Tuning an antibody against a bacterial ATPase

The target was a bacterial H(+)-transporting two-sector ATPase, possibly just one domain of it.

Target sequence: MKLSEEDKLVVARARKIQRFLSQPFFVAEVFTGSPGKYVSLKDTIRGFKGIMEGEYDHLPEQAFYMVGSIEEAVEKAKKTLTP

Starting antibody Fv, numbered sequentially along each chain: VH: QVQLQQSDAELVKPGASVKISCKASGYNFMIYQMHWVKQKPEQGLEWIGYIMPSTGSTKYNEKFKGKATLTADKSSSTAYMQLNSLTSEDSAVYFCKMRLRHYWGQGTTLTVSS VL: DIVMTQSQKFMSTSLGNRVSVTCKASQNIIKYVAWFQQKPGQSPKTLIYSASTRQSGVPDRFTGSGSGTDFTLTINNVQSEDLAEYFCQQDLTLPWTFGGGTKLEIK

Predicted starting complex, target first:
Amino acid sequence: MKLSEEDKLVVARARKIQRFLSQPFFVAEVFTGSPGKYVSLKDTIRGFKGIMEGEYDHLPEQAFYMVGSIEEAVEKAKKTLTP
Amino acid sequence: QVQLQQSDAELVKPGASVKISCKASGYNFMIYQMHWVKQKPEQGLEWIGYIMPSTGSTKYNEKFKGKATLTADKSSSTAYMQLNSLTSEDSAVYFCKMRLRHYWGQGTTLTVSS
Amino acid sequence: DIVMTQSQKFMSTSLGNRVSVTCKASQNIIKYVAWFQQKPGQSPKTLIYSASTRQSGVPDRFTGSGSGTDFTLTINNVQSEDLAEYFCQQDLTLPWTFGGGTKLEIK
């Protein structure tokens, strides 16, 4: 089954949400080698809502890995995509 | 394919309110933000805000909070912008705009005149 | 807010020439700039988005370049129908902000 352009967009948002919400706890750093992230509930809700509503459709999925706030995702995109 | 058809030009008196419409076709209205932009002669373009039709959620430029109210009618695929307490500073051309595909409506000219 | 500056308000050229319209962002916007053409009495028409991606139906004589803070719209082989005002816009973050525009005149 081929995904429509609209379905691809919804899947892309879902993957970004998955990355944004799937942050390791402090303890998980020992198991994964990745630093744990402390994230406030307010920052999490704000970021989730923004992604769901398409505010960050232009950013690549990689920007949403291992960030605490949505503003960190934007800054990470600047560092990783700017030559 | 994508079309954003806006309502006709308006001539209104100061202090009144106006509601400008933007009917969308050619795509899934529910999953894309609808943005609104103001253009005054010789002053350029200003972003007003957006609405997400699926949720009704809005975000506004601080300059337009209290001036503009954005709504959407899911059944008709139409976005609306209401402008309140009109003054001559509100005279402008107003556009709806779809972000991801960069399509513009044709514009609605608002003239606020005594 | 990110300020978008188009330092030249007016440019004049002849048919067939090349012109470049510049736009500078007050902070790094990566590649998230769009360029619009607006003819008198008409709505804006998107020419370029993501700095260099041409919108469908736009002639290949329109090209965009740049990254970070400095961006350029280049019009090759200028035609009479290119008489218009050209705007840049950043769409990295809200609020969207727009350049002041550059009016292109053709002698």
């Amino acid at each position: 089954m081929k995904l429509s352009e609209e379905d691809k967009l919804v899947v892309a948002r879902a993957r970004k949400i998955q990355r944004f919400l799937s942050q390791p706890f402090f303890v998980a750093e020992v198991f994964t080698g990745s630093p744990g992230k402390y994230v406030s509930l307010k920052d999490t809700i704000r970021g989730f809502k923004g992604i769901m509503e398409g505010e960050y459709d232009h950013l690549p999925e990689q920007a949403f890995y291992m960030v605490g706030s949505i503003e960190e995702a934007v800054e990470k995109a600047k560092k990783t995509l700017t030559p | 394919q994508v079309q954003l058809q806006q309502s006709d030009a308006e001539l209104v008196k100061p202090g009144a309110s106006v509601k400008i419409s933007c009917k969308a076709s050619g795509y899934n209205f529910m999953i894309y933000q609808m943005h609104w932009v103001k253009q005054k002669p010789e002053q350029g373009l200003e972003w007003i805000g957006y609405i997400m039709p699926s949720t009704g959620s809005t975000k506004y430029n601080e300059k337009f909070k209290g001036k503009a109210t954005l709504t959407a009618d899911k059944s008709s695929s139409t976005a609306y912008m209401q402008l309140n307490s009109l003054t001559s500073e509100d005279s402008a051309v107003y556009f709806c705009k779809m972000r991801l595909r960069h399509y513009w409506g044709q514009g609605t000219t608002l003239t606020v005149s005594s | 807010d990110i300020v978008m500056t188009q330092s030249q308000k007016f440019m004049s050229t002849s048919l067939g020439n090349r012109v470049s319209v510049t736009c500078k962002a007050s902070q790094n916007i990566i590649k998230y700039v769009a360029w619009f053409q607006q003819k008198p009495g008409q709505s804006p028409k998107t020419l370029i988005y993501s700095a260099s991606t041409r919108q469908s139906g736009v002639p290949d004589r329109f090209t965009g370049s740049g990254s970070g803070t400095d961006f350029t719209l280049t019009i090759n082989n200028v035609q009479s129908e290119d008489l218009a005002e050209y705007f840049c816009q950043q769409d990295l973050t809200l609020p969207w902000t727009f350049g002041g525009g550059t009016k292109l005149e053709i002698k």

Every structure and binding outcome here was computed, and none was measured.

1. Heavy Met52→Phe changed a CDR-H2 residue that rested against target Glu53. With it applied, predicted binding was enhanced, and this design became the reference. Phenylalanine kept the same partner, perhaps offering the glutamate's carbon stem a broader, stiffer surface.

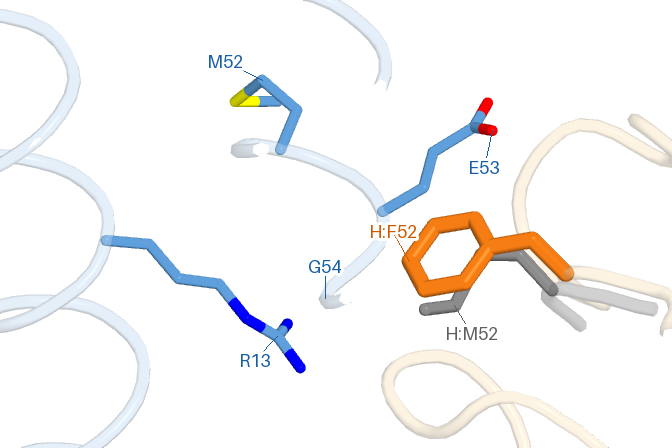
Heavy Met52→Phe near target Arg13, Met52 and Glu53, with the old side chain gray, the new one orange and the target blue. Dashes in these pictures mark polar contacts in a single prediction; some don't hold up in repeat predictions, and the text doesn't count them.

2. Heavy Tyr50→Glu and heavy Arg99→Asn replaced hydrogen-bonding partners of target Glu55; the arginine, in CDR-H3, also bonded to target His58. The short version: likely much worse binding. No reliable bound arrangement emerged. Adding a negative charge and removing a positive one beside an acidic patch plausibly caused repulsion.

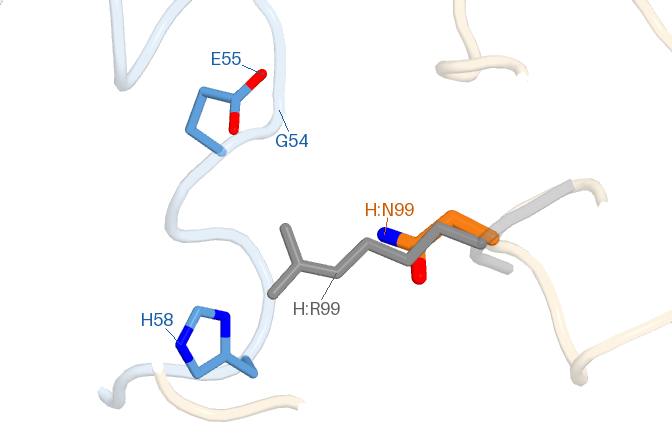
Heavy Arg99→Asn beside target Gly54, Glu55 and His58.

3. Heavy Ile31→Val and light Ile30→Val shortened two isoleucines. The first contacted target Glu6 and Arg13, and the second lay against target Ala77, Lys78 and Leu81. Our model estimated that the pair diminished binding. Heavy Val31 kept both contacts, but light Val30 reached only the lysine, suggesting that this helix needed the longer side chain.

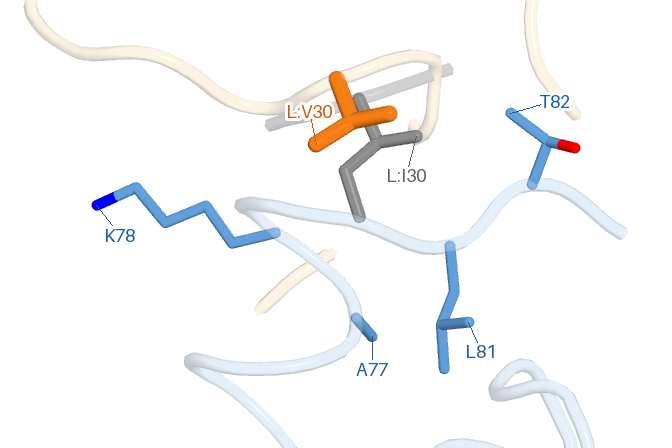
Light Ile30→Val with target Ala77, Lys78, Leu81 and Thr82.

4. Light Tyr32→Glu altered a CDR-L1 residue that leaned on target His58 and hydrogen-bonded to its backbone. Against the reference, predicted binding was weaker. Glutamate still touched the histidine, but that bond disappeared, as did some contacts with target Glu6 and Glu55. A charged group was probably a poor stand-in for the ring.

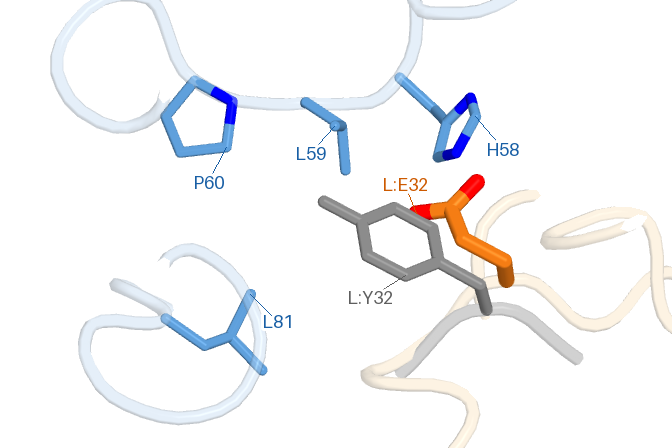
Light Tyr32→Glu near target His58, Leu59 and Pro60.

5. Heavy Phe52→Tyr added a hydroxyl to the ring on target Glu53, while light Tyr32→Phe removed the one at target His58. With both applied, binding was presumably maintained, and the reference stayed. Heavy Tyr52 gained a hydrogen bond to target Arg13; light Phe32 lost its bond but lay against target His58 and Leu59. Either the rings mattered more than their hydroxyls, or the effects cancelled.

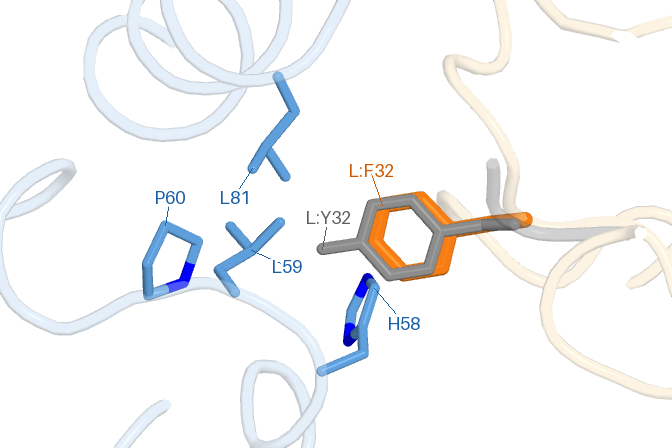
Light Tyr32→Phe near target His58, Leu59 and Pro60.

6. Heavy Gln33→Asn shortened a residue bonded to the backbone of target Glu53, and light Lys31→Ile replaced one with no stable target contact. The short version: likely better binding, making this the new reference. Asparagine kept the bond, isoleucine met target Pro83, and heavy Tyr50 engaged target Glu53, though two hydrogen bonds elsewhere were lost. Either the added nonpolar contact or a snugger fit could have been responsible.

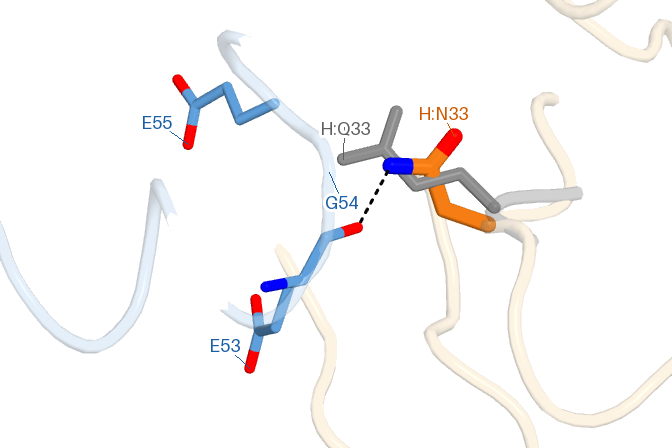
Heavy Gln33→Asn beside target Glu53, Gly54 and Glu55.

7. Heavy Tyr32→Phe and light Leu94→His changed residues that sat against target Leu9 and Glu55, respectively. Our model estimated that they reduced binding. Both contacts survived, histidine added a hydrogen bond, and heavy Arg101 formed a salt bridge with target Glu5. Heavy Tyr50 lost some contact with target Glu53, but the contacts did not clearly explain the decline.

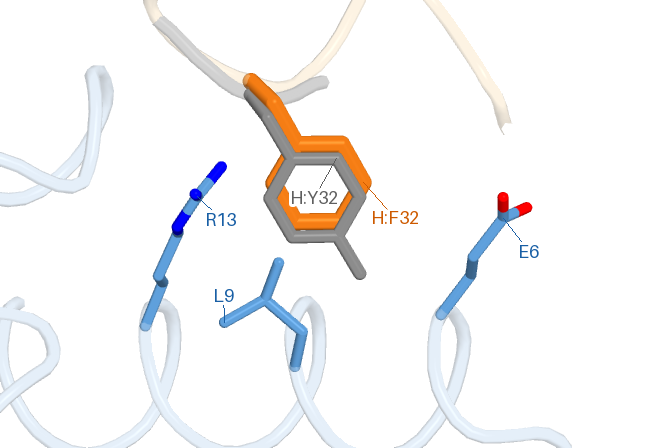
Heavy Tyr32→Phe with target Glu6, Leu9 and Arg13.

8. Heavy Asn33→Thr and light Asn28→Ser replaced two hydrogen-bonding amides, the first at the backbone of target Glu53 and the second at target Lys78 and Thr82. Next to the reference, predicted binding was far weaker. Both new residues only grazed their partners, and contacts with target Pro83 and Leu59 slipped too. The shorter hydroxyl side chains probably lacked the reach.

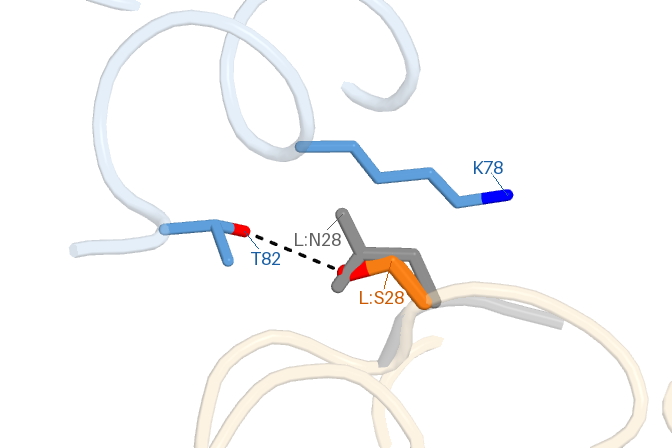
Light Asn28→Ser beside target Lys78 and Thr82.

9. Heavy Lys59→His changed the salt-bridge partner of target Glu55, and heavy Arg99→Gln changed a residue bonded to target His58. With these applied, binding was presumably reduced. Histidine scarcely reached the glutamate, and glutamine bonded to the backbone of target Gly54 instead of the histidine. Giving up two positive charges near an acidic loop was a likely cost.

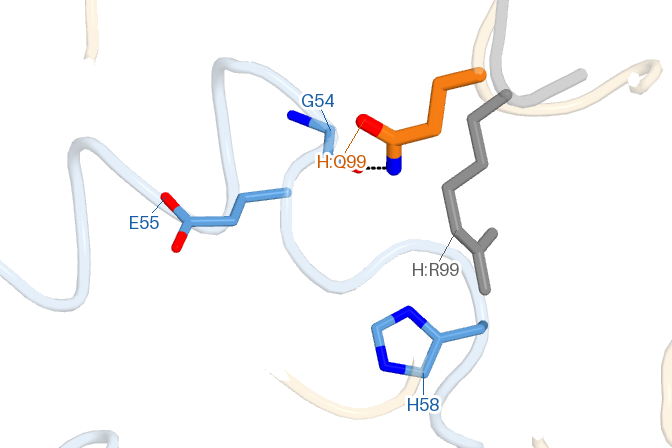
Heavy Arg99→Gln beside target Gly54, Glu55 and His58.

10. Light Leu92→Glu changed a CDR-L3 residue that nestled against target Val74 and Lys78 while its backbone bonded to target His58. The short version: likely much worse binding. The model could not place the antibody with any certainty. Despite the nearby lysine, this site apparently needed a well-fitting nonpolar side chain.

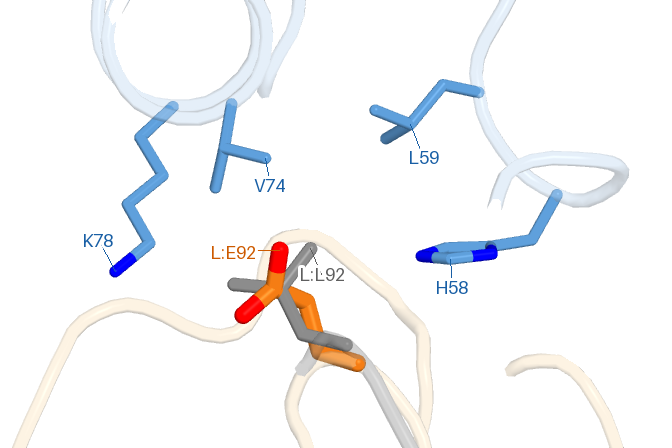
Light Leu92→Glu among target His58, Leu59, Val74 and Lys78.

11. Heavy Ser57→Thr enlarged a residue bonded to target Lys49 and Glu53, while light Leu92→Ile reshaped the one on target Val74 and Lys78. Our model estimated that the pair sharply diminished binding. Threonine kept both bonds and added contact, but heavy Tyr50 let go of target Glu53, and isoleucine missed target Val74. Branching close to the backbone may have fitted poorly at either site.

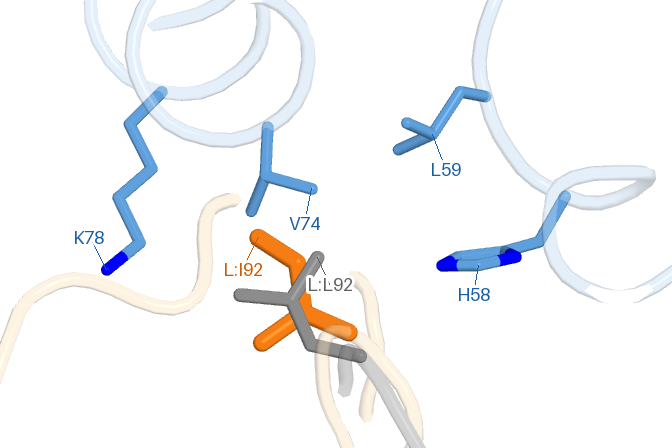
Light Leu92→Ile among target His58, Leu59, Val74 and Lys78.

12. Heavy Asn33→Tyr and heavy Phe52→Ile changed two residues that held target Glu53, by a backbone hydrogen bond and a ring contact respectively. Compared with the reference, predicted binding was far weaker. No dependable complex was found, so any reason was tentative: tyrosine may have crowded the loop, or isoleucine may have covered it poorly.

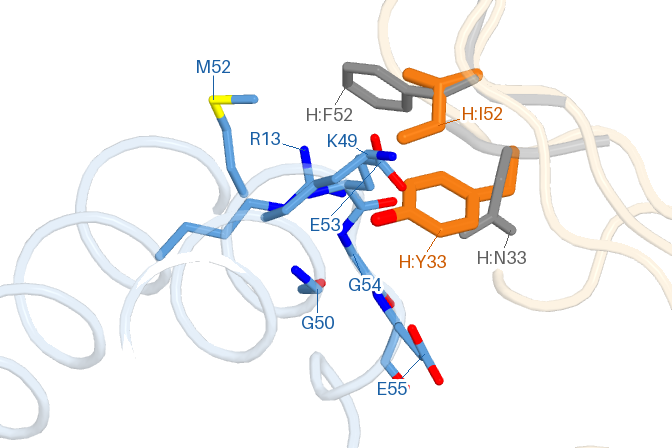
Heavy Asn33→Tyr and Phe52→Ile, overlaid on the reference pose near target Glu53, Gly54 and Glu55.

13. Heavy Ser57→Gly removed the side chain bonded to target Lys49 and Glu53, and heavy Leu100→Asn replaced a CDR-H3 residue with no lasting target contact. With both applied, predicted binding was enhanced, and the design became the reference. Glycine made little contact, but the backbone of heavy Thr58 bonded to target Lys49, and asparagine bonded to target Asp57. These new bonds may have outweighed the serine's.

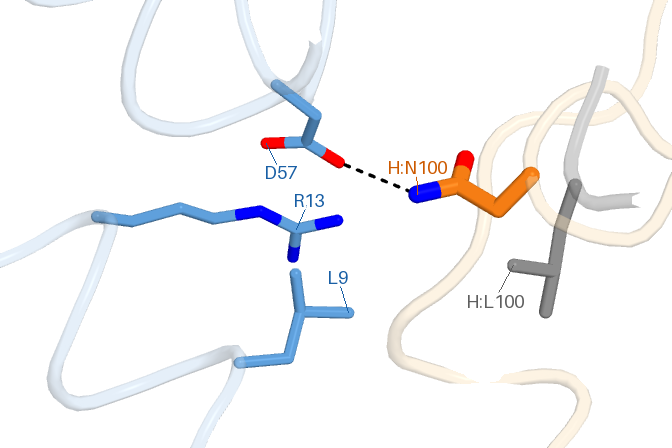
Heavy Leu100→Asn with target Leu9, Arg13 and Asp57.

14. Heavy Tyr50→Asn replaced a residue that covered and bonded to target Glu53 and Glu55; heavy Arg99→Tyr replaced one bonded to target Gly54 and His58. The short version: likely worse binding. Asparagine found no consistent partner, and the new tyrosine only brushed the histidine. Other residues picked up target Glu53, evidently without making up for the losses.

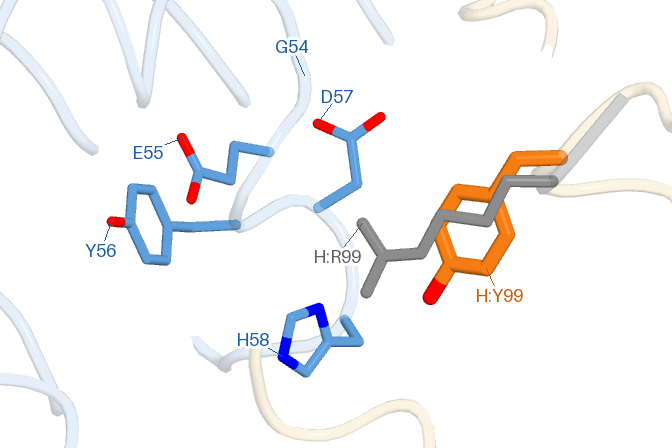
Heavy Arg99→Tyr along the target loop from Gly54 to His58.

15. Heavy Arg99→Lys changed the basic residue at target Gly54 and His58, and light Asp91→Ser replaced one that hardly met that histidine. Our model estimated that binding was about unchanged, so the reference stayed. Lysine bonded only to the histidine, as did the serine's backbone. Keeping the positive charge may have sufficed, though the serine could have masked a loss.

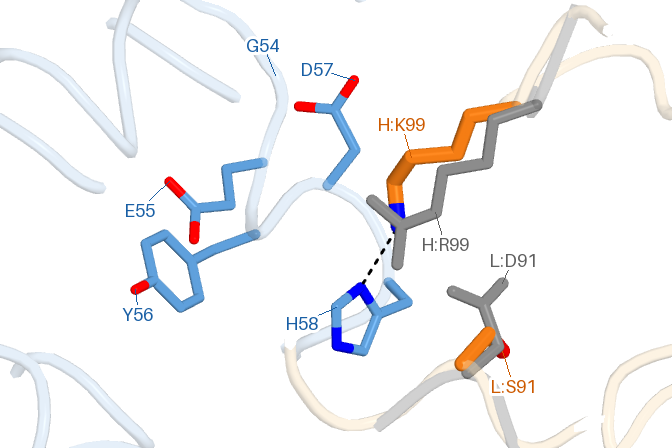
Heavy Arg99→Lys and light Asp91→Ser along the target loop from Gly54 to His58.

16. Heavy Tyr50→Leu, on its own, replaced the residue spanning target Glu53 and Glu55. Against the reference, predicted binding was far weaker. Leucine held neither glutamate, and contacts with target Lys49, Lys78 and Pro83 also dropped away. The tyrosine's reach and hydroxyl probably anchored the wider interface.

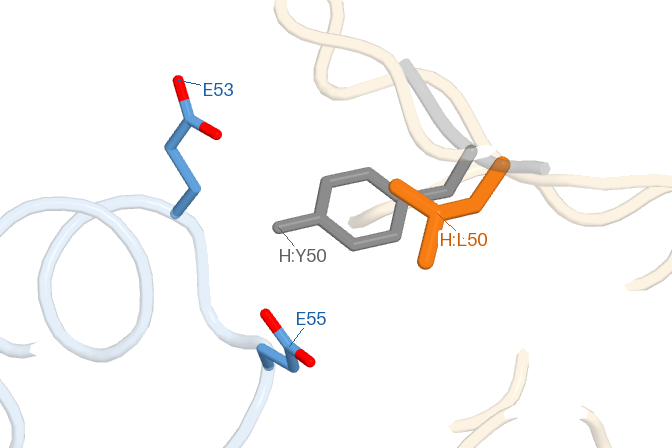
Heavy Tyr50→Leu beside target Glu53 and Glu55.

Design 13 was the best overall, with a confidently modelled interface and far better predicted binding than the start. It carried heavy Gln33→Asn, Met52→Phe, Ser57→Gly and Leu100→Asn, plus light Lys31→Ile.

Final sequences: VH: QVQLQQSDAELVKPGASVKISCKASGYNFMIYNMHWVKQKPEQGLEWIGYIFPSTGGTKYNEKFKGKATLTADKSSSTAYMQLNSLTSEDSAVYFCKMRNRHYWGQGTTLTVSS VL: DIVMTQSQKFMSTSLGNRVSVTCKASQNIIIYVAWFQQKPGQSPKTLIYSASTRQSGVPDRFTGSGSGTDFTLTINNVQSEDLAEYFCQQDLTLPWTFGGGTKLEIK

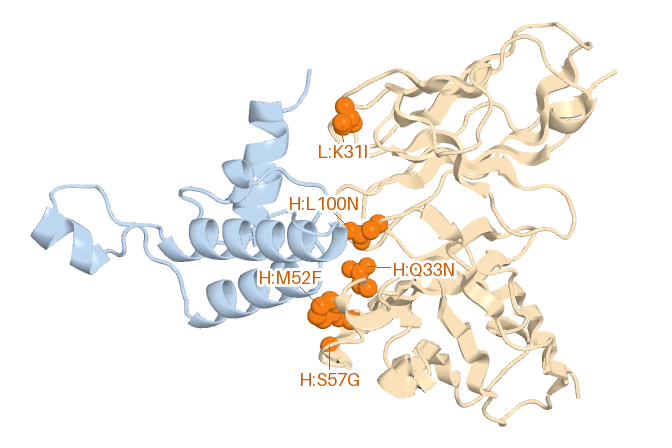
The final complex, with the target pale blue, the antibody pale orange and the substituted side chains as orange spheres.

The predictions favored a binder that gripped the target's acidic Glu53–His58 stretch with hydrogen-bond donors, rings and positive charge. That meant tyrosine at heavy 50, an aromatic ring at heavy 52 and, on evidence from paired substitutions, asparagine at heavy 33 and 100 and basic residues at heavy 59 and 99. A ring at light 32 suited target His58, and glycine was acceptable at heavy 57.

Along target Val74–Pro83, they favored nonpolar side chains of the right shape, leucine at light 92 and isoleucine at light 30 and 31, with light Asn28 supplying hydrogen bonds. Heavy Asn28, Ile31 and Tyr32 held the edge at target Glu6, Leu9 and Arg13.

The predictions argued against glutamate at light 32 or 92, giving up heavy Tyr50, and trimming side chains that only just reached their partners. Extra hydrogen bonds alone did not guarantee better predicted binding.